User: The target is an S24 family peptidase from Bacteroidales.

Target sequence: MLKADATKSNTRLIGEAYSASQRDADVSLVDFIPVSAHASFIEDYPCAAEFDQLPVILKSEEKADIESLKIFEVEGDSMIPTIQPGAMVLTKLIPECRWHYAEGVVVAAYDDFVVLKRVIRNELLTSNRIILGSDNERYGEMTVAAADLRAMFKAKRILSQDIY

Starting minibinder sequence: QSAALARARRGPDEDLSEEEKVAILKEAIRYLLGDLPPEYLTDDEAREARKELRAIRKVYRDRISEEATREALRYAQKIHNEYY

Modelled complex:
Amino acid sequence: MLKADATKSNTRLIGEAYSASQRDADVSLVDFIPVSAHASFIEDYPCAAEFDQLPVILKSEEKADIESLKIFEVEGDSMIPTIQPGAMVLTKLIPECRWHYAEGVVVAAYDDFVVLKRVIRNELLTSNRIILGSDNERYGEMTVAAADLRAMFKAKRILSQDIY
Amino acid sequence: QSAALARARRGPDEDLSEEEKVAILKEAIRYLLGDLPPEYLTDDEAREARKELRAIRKVYRDRISEEATREALRYAQKIHNEYY
């Protein structure tokens, strides 16, 4: 009659199942675009590139369309004091058919550039342009022609930001 | 100034090192994006400068490595961020 090593097997199974099941259930993986990857991201857009991913806790409604989410690392100080350089900001793609509804803070891709700005006036329907501004008073407004706009992502929240 | 742009428009001489080609690109980027603050440019002038930069980058696209291209693009983004 063969002896079963139930104690050792049970301990291993519990440990493996506990770790894998709980982490997968609590965490969503979202594409991360570090500053070093901004140029590659824009050059290849809209073609899918493989990006590193970060684990994040998402709201239930956000899990339905994870592929539309991106995390951008912030370069520059144009949005201080609202968003600091080096912050990681969760964003959601705004489909082109909804660009004329864009408001609030966005990551905008136009020509070869990626910027984090606030929508000041959305004139895409009336004048084929969108007026973007900065929360940092050092900077003025900028006008982006609709023809030059390649993508916009609505900034949802700061996931990570150093305190200075 | 316009000399830097004319040099970039001609494209890279094949005898130049990759570092020299990147230096010419960066000089053109600085001329097109960095010589004047945005308040001295109309929206159309700024847009034309970006179009010119894209044209120059197409001339260099197959003449320099992907790594050098990314370096030039990062440089352009840094200068753009200084003003916008």

Advisor: All structures here are computed, and the effects on binding are predicted from them rather than measured.

User: What does R57→E + R70→L do in the binder?

Advisor: This variant ranks better and becomes the parent sequence. In helix 4, L70 packs against target S40, which arginine only grazes. In helix 3, E57 trades a salt bridge with target D112 for a close pair of negative charges, while binder R61 gains a bridge to target E43. Leucine looks like the helpful substitution, but this pair alone cannot establish that.

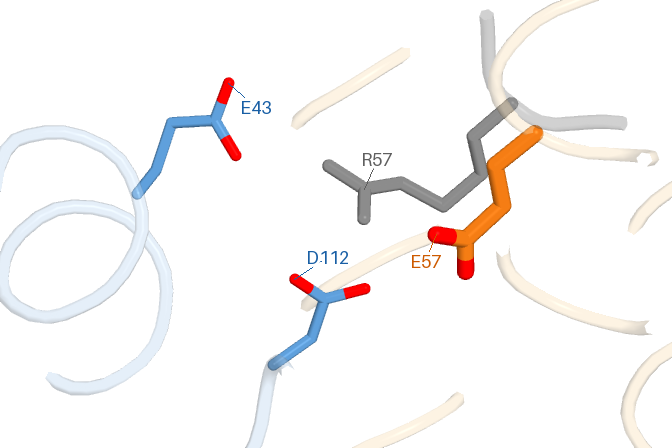
R57→E near target E43 and D112, with the old side chain gray, the new one orange and target residues blue. Here and below, any dashes link polar atoms that lie close in one sampled model; only those that persist from model to model count as bonds in the text.

User: What about E57→Y?

Advisor: It ranks far worse. Tyrosine removes the like charge beside target D112, but the binder can no longer be placed reliably. A bulky ring may fit this acidic spot poorly.

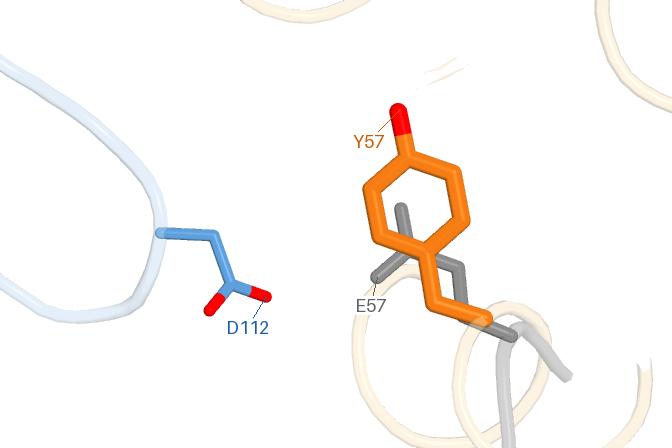
E57→Y beside target D112.

User: And Q77→W?

Advisor: It is predicted to destabilize the complex greatly. Q77, in helix 4, rests against target V114 and hydrogen-bonds to its backbone. With tryptophan, no dependable binding arrangement emerges, perhaps because the indole is too large to sit so near the target's main chain.

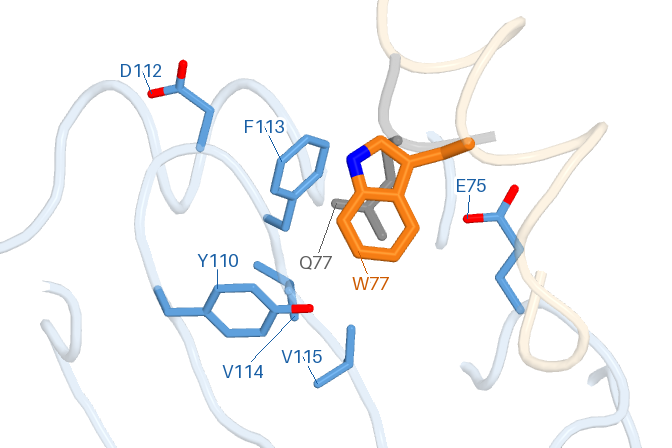
Q77→W overlaid on the parent's pose, with target Y110, F113 and V114.

User: How does R47→W + H80→I fare?

Advisor: The pair ranks far worse. In the parent, R47 in helix 3 forms a salt bridge with target D148, while H80 in helix 4 hydrogen-bonds to target Y110 and lies against F113. Neither replacement can reproduce the original polar chemistry, but the variant's placement is uncertain and the two effects cannot be separated.

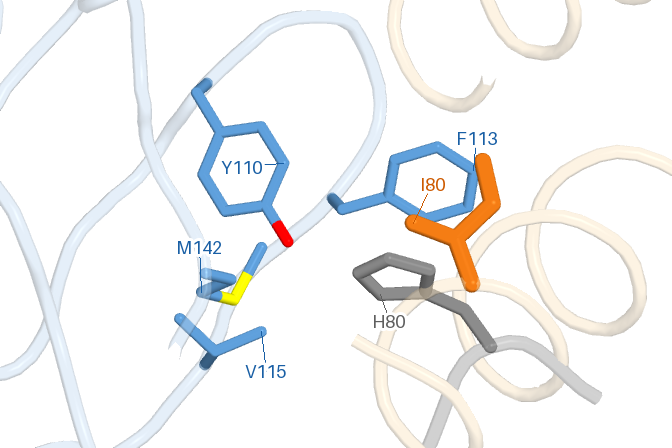
H80→I overlaid on the parent's pose, near target Y110, F113, V115 and M142.

User: What happens with the reversion E57→R?

Advisor: It is predicted to stabilize the complex greatly, and it carries forward. Where glutamate faces a like charge, arginine packs against target D112 and forms salt bridges with both D112 and E43, so a long, positive side chain appears well suited here. The new parent sequence differs from the start only by R70→L, which shows that the leucine improves the ranking on its own. It now touches target A39.

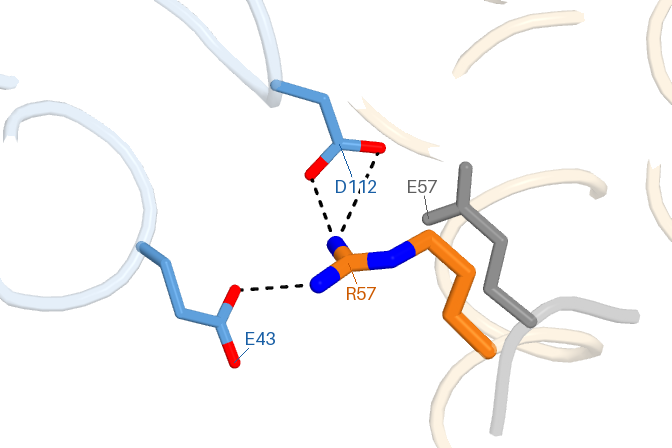
E57→R with target E43 and D112.

User: What does A76→F do?

Advisor: This variant ranks far worse. A76, in helix 4, only brushes target F113. Phenylalanine might seem to offer aromatic packing, yet the binder loses any well-defined position, suggesting too little room for a ring.

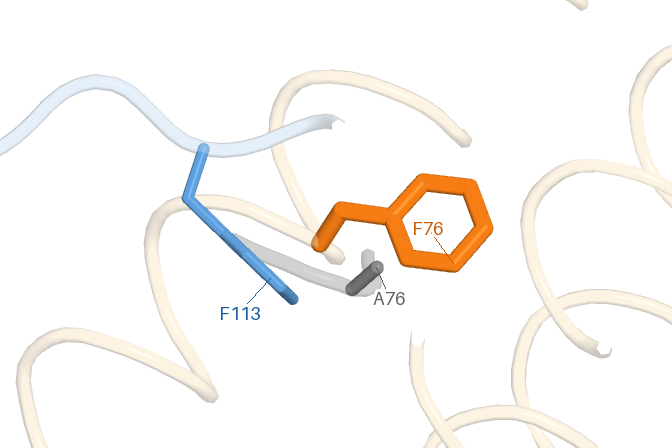
A76→F next to target F113.

User: And T69→P + Y84→V?

Advisor: Together they are predicted to destabilize the complex severely. In the parent, T69 grazes target E43, and the terminal Y84 packs against target M142 while its backbone hydrogen-bonds to K117. The variant has no trustworthy pose. Proline could disrupt helix 4, and valine could lack tyrosine's reach; either or both may matter.

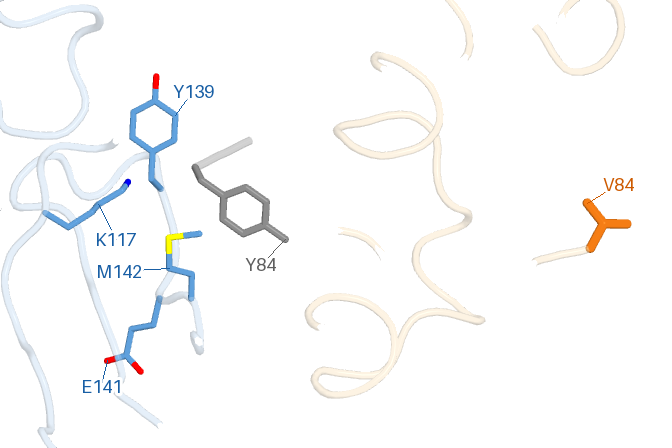
Y84→V overlaid on the parent's pose, near target K117, Y139, E141 and M142.

User: How about L70→P + A76→L?

Advisor: It ranks far worse, and how it would dock is unclear. Proline replaces the leucine touching target A39 and lacks the backbone NH that a helix normally uses. Leucine at 76 adds bulk beside target F113, as phenylalanine does. Neither substitution can be singled out.

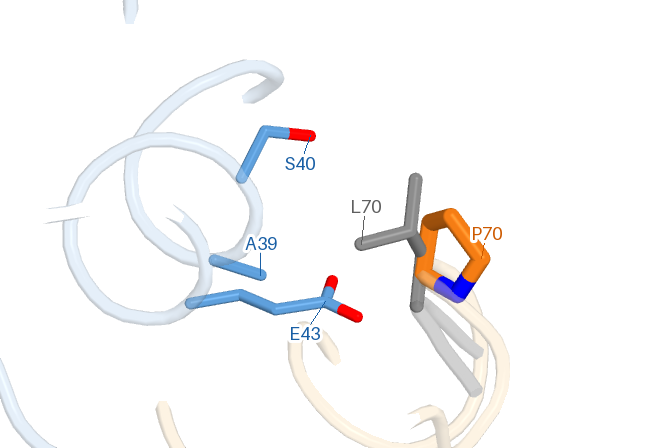
L70→P near target A39, S40 and E43.

User: What is the effect of Q77→K + Y84→N?

Advisor: A large destabilization of the complex is predicted. The parent's Q77 lies against target F113 and hydrogen-bonds to the V114 backbone, while Y84 meets target M142. Lysine puts a charge where a neutral amide sits, and asparagine offers methionine much less nonpolar surface. Either could be responsible, since the modelled complex is too uncertain to reveal new contacts.

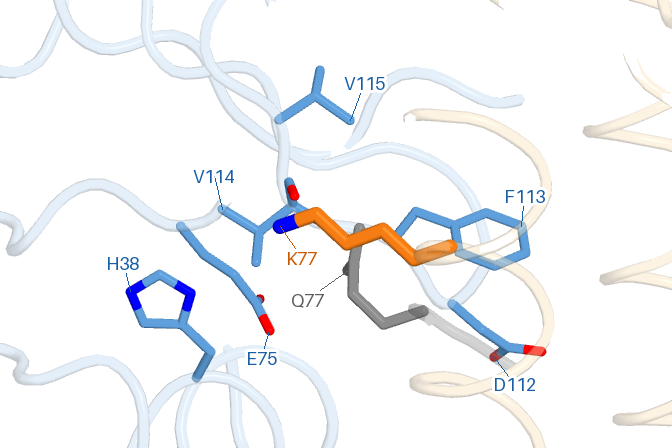
Q77→K overlaid on the parent's pose, near target D112, F113 and V114.

User: What comes of E39→Q?

Advisor: The ranking is about the same, so the parent sequence stays. This binder loop position makes no lasting target contact with either side chain, which probably explains why its charge matters little.

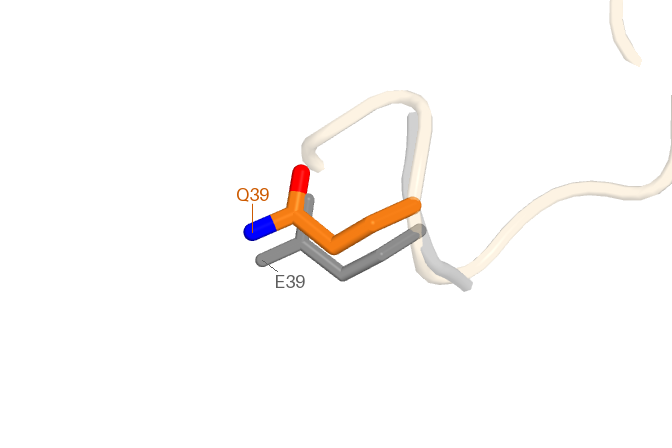
E39→Q, with no target residue close enough to draw.

User: And K51→R?

Advisor: Predicted stability is essentially unchanged, and K51 is retained. Although it lies in helix 3 near interface arginines, neither lysine nor arginine engages the target consistently from here.

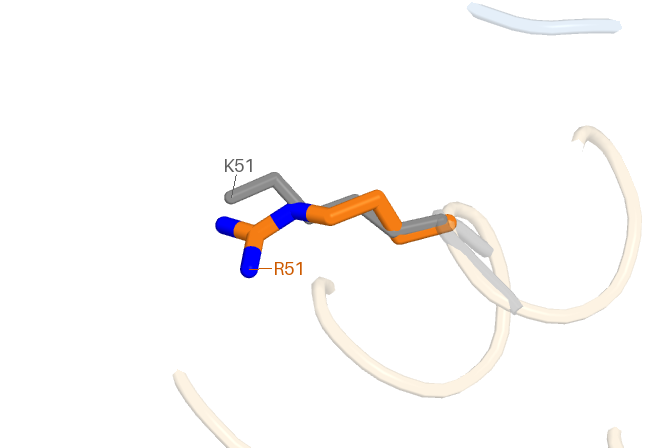
K51→R, with no target residue near enough to appear.

User: How does E66→R fare?

Advisor: It ranks better and becomes the parent sequence. Glutamate at this helix 4 position has no persistent partner on the target, whereas arginine reaches target D44 and forms a salt bridge. Binder L70 also gains packing against target E43, and binder L73 against target I42. The charge reversal probably suits this acidic target helix and may help seat helix 4 against it.

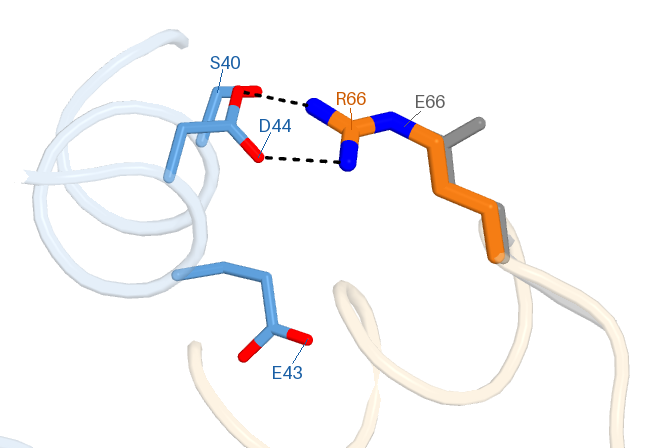
E66→R near target S40, E43 and D44.

User: What about R47→D?

Advisor: This substitution is predicted to destabilize the complex. R47 lies against target A145 and D148 and forms a salt bridge with the latter. Aspartate instead sets a negative charge close to D148. Binder R54 picks up a bridge to that residue, but apparently not enough to make up for the lost contacts and likely repulsion.

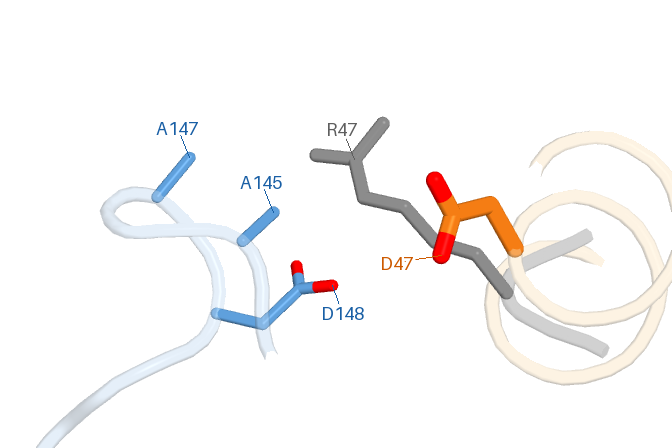
R47→D near target A145, A147 and D148.

User: And R50→Y?

Advisor: The variant ranks far worse. From helix 3, R50 packs against target Y110, D111 and F113 and forms salt bridges with D111 and D148. Tyrosine keeps only the F113 contact, and binder R54 again bridges to target D148 without rescuing the design. This site seems to need arginine's combination of packing surface and positive charge.

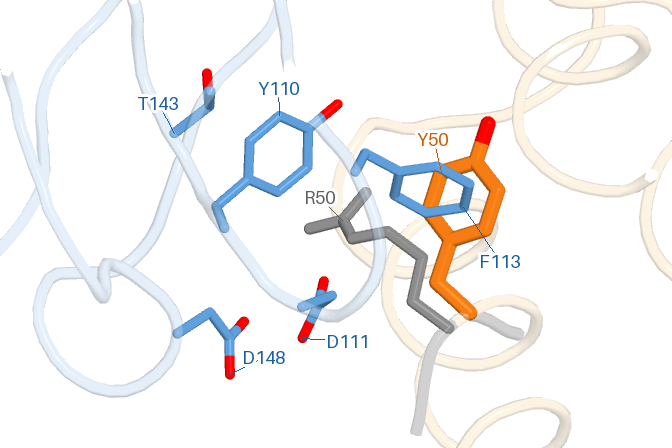
R50→Y with target Y110, D111, F113 and D148.

User: What does R47→W do by itself?

Advisor: It ranks worse. Tryptophan only skims target A145 and D148, and the salt bridge to D148 passes to binder R54. Since a neutral ring and an acid both fall short, losing arginine's contacts probably matters in itself. The drop is smaller than with R47→W + H80→I, hinting that H80 contributes too, although the parent sequences differ.

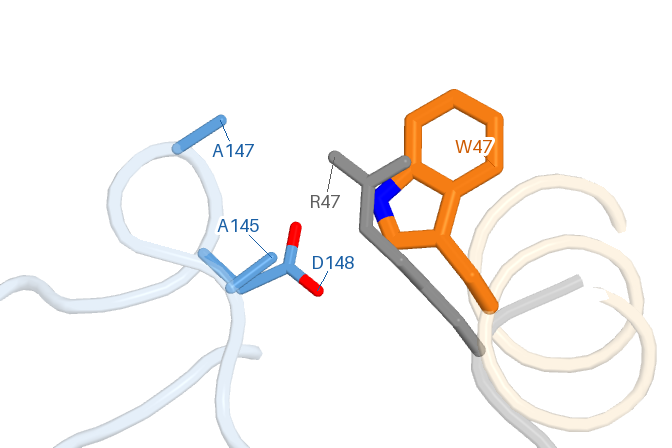
R47→W near target A145, A147 and D148.

User: How about Q77→V?

Advisor: It ranks about level with the parent sequence, which keeps Q77. Valine retains the contact with target F113 but loses the packing and backbone hydrogen bond at V114. Elsewhere, binder R61 gains a salt bridge with target E43 while binder R50 loses its bridge to target D148, so the changes may offset each other. The hydrogen bond thus appears dispensable, and tryptophan's poor result here more likely reflects its size.

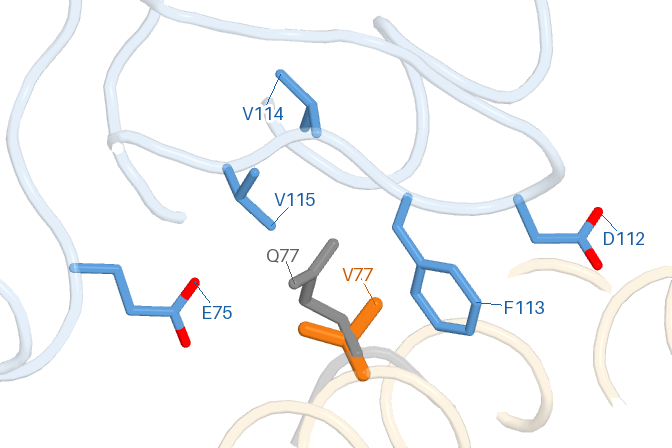
Q77→V near target D112, F113 and V114.

User: Which design is best overall, and what does this target want from a binder?

Advisor: The best carries E66→R + R70→L. It ranks far better than the start, and its interface is predicted with confidence.

Final sequence: QSAALARARRGPDEDLSEEEKVAILKEAIRYLLGDLPPEYLTDDEAREARKELRAIRKVYRDRISREATLEALRYAQKIHNEYY

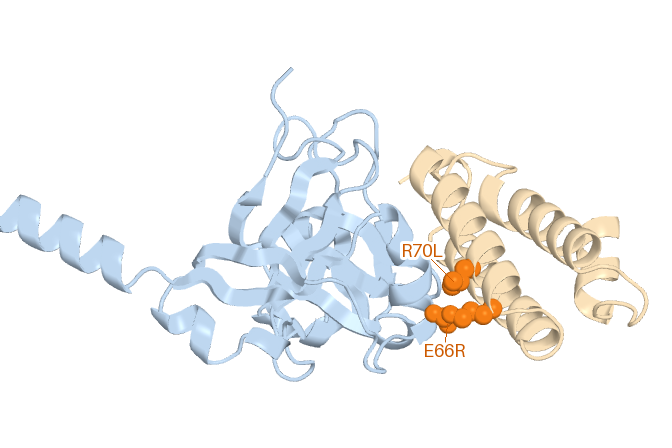
The final complex, with the target pale blue, the binder pale orange and the side chains from E66→R + R70→L as orange spheres.

The predictions favor arginines facing the target's acidic residues: binder R47 at D148, R50 at D111 and D148, R57 at E43 and D112, and R66 at D44. They also favor leucine at binder position 70, against target A39, S40 and E43, beside binder L73 on target I42. Position 76 appears to need a small side chain, while 77 accepts glutamine or valine.

Binder H80 on target Y110 and F113, and binder Y84 on target M142, look worth keeping, though they are changed only in paired substitutions. Binder L33 on target F113, D43 on target T143 and R54 on target D111 complete the modelled interface, but no variant tests them.

The predictions disfavor acids at binder positions 47 and 57, aromatic rings at 47, 50, 57, 76 and 77, and probably proline within helix 4. Mild substitutions at binder positions without lasting target contact, such as 39 and 51, make little difference.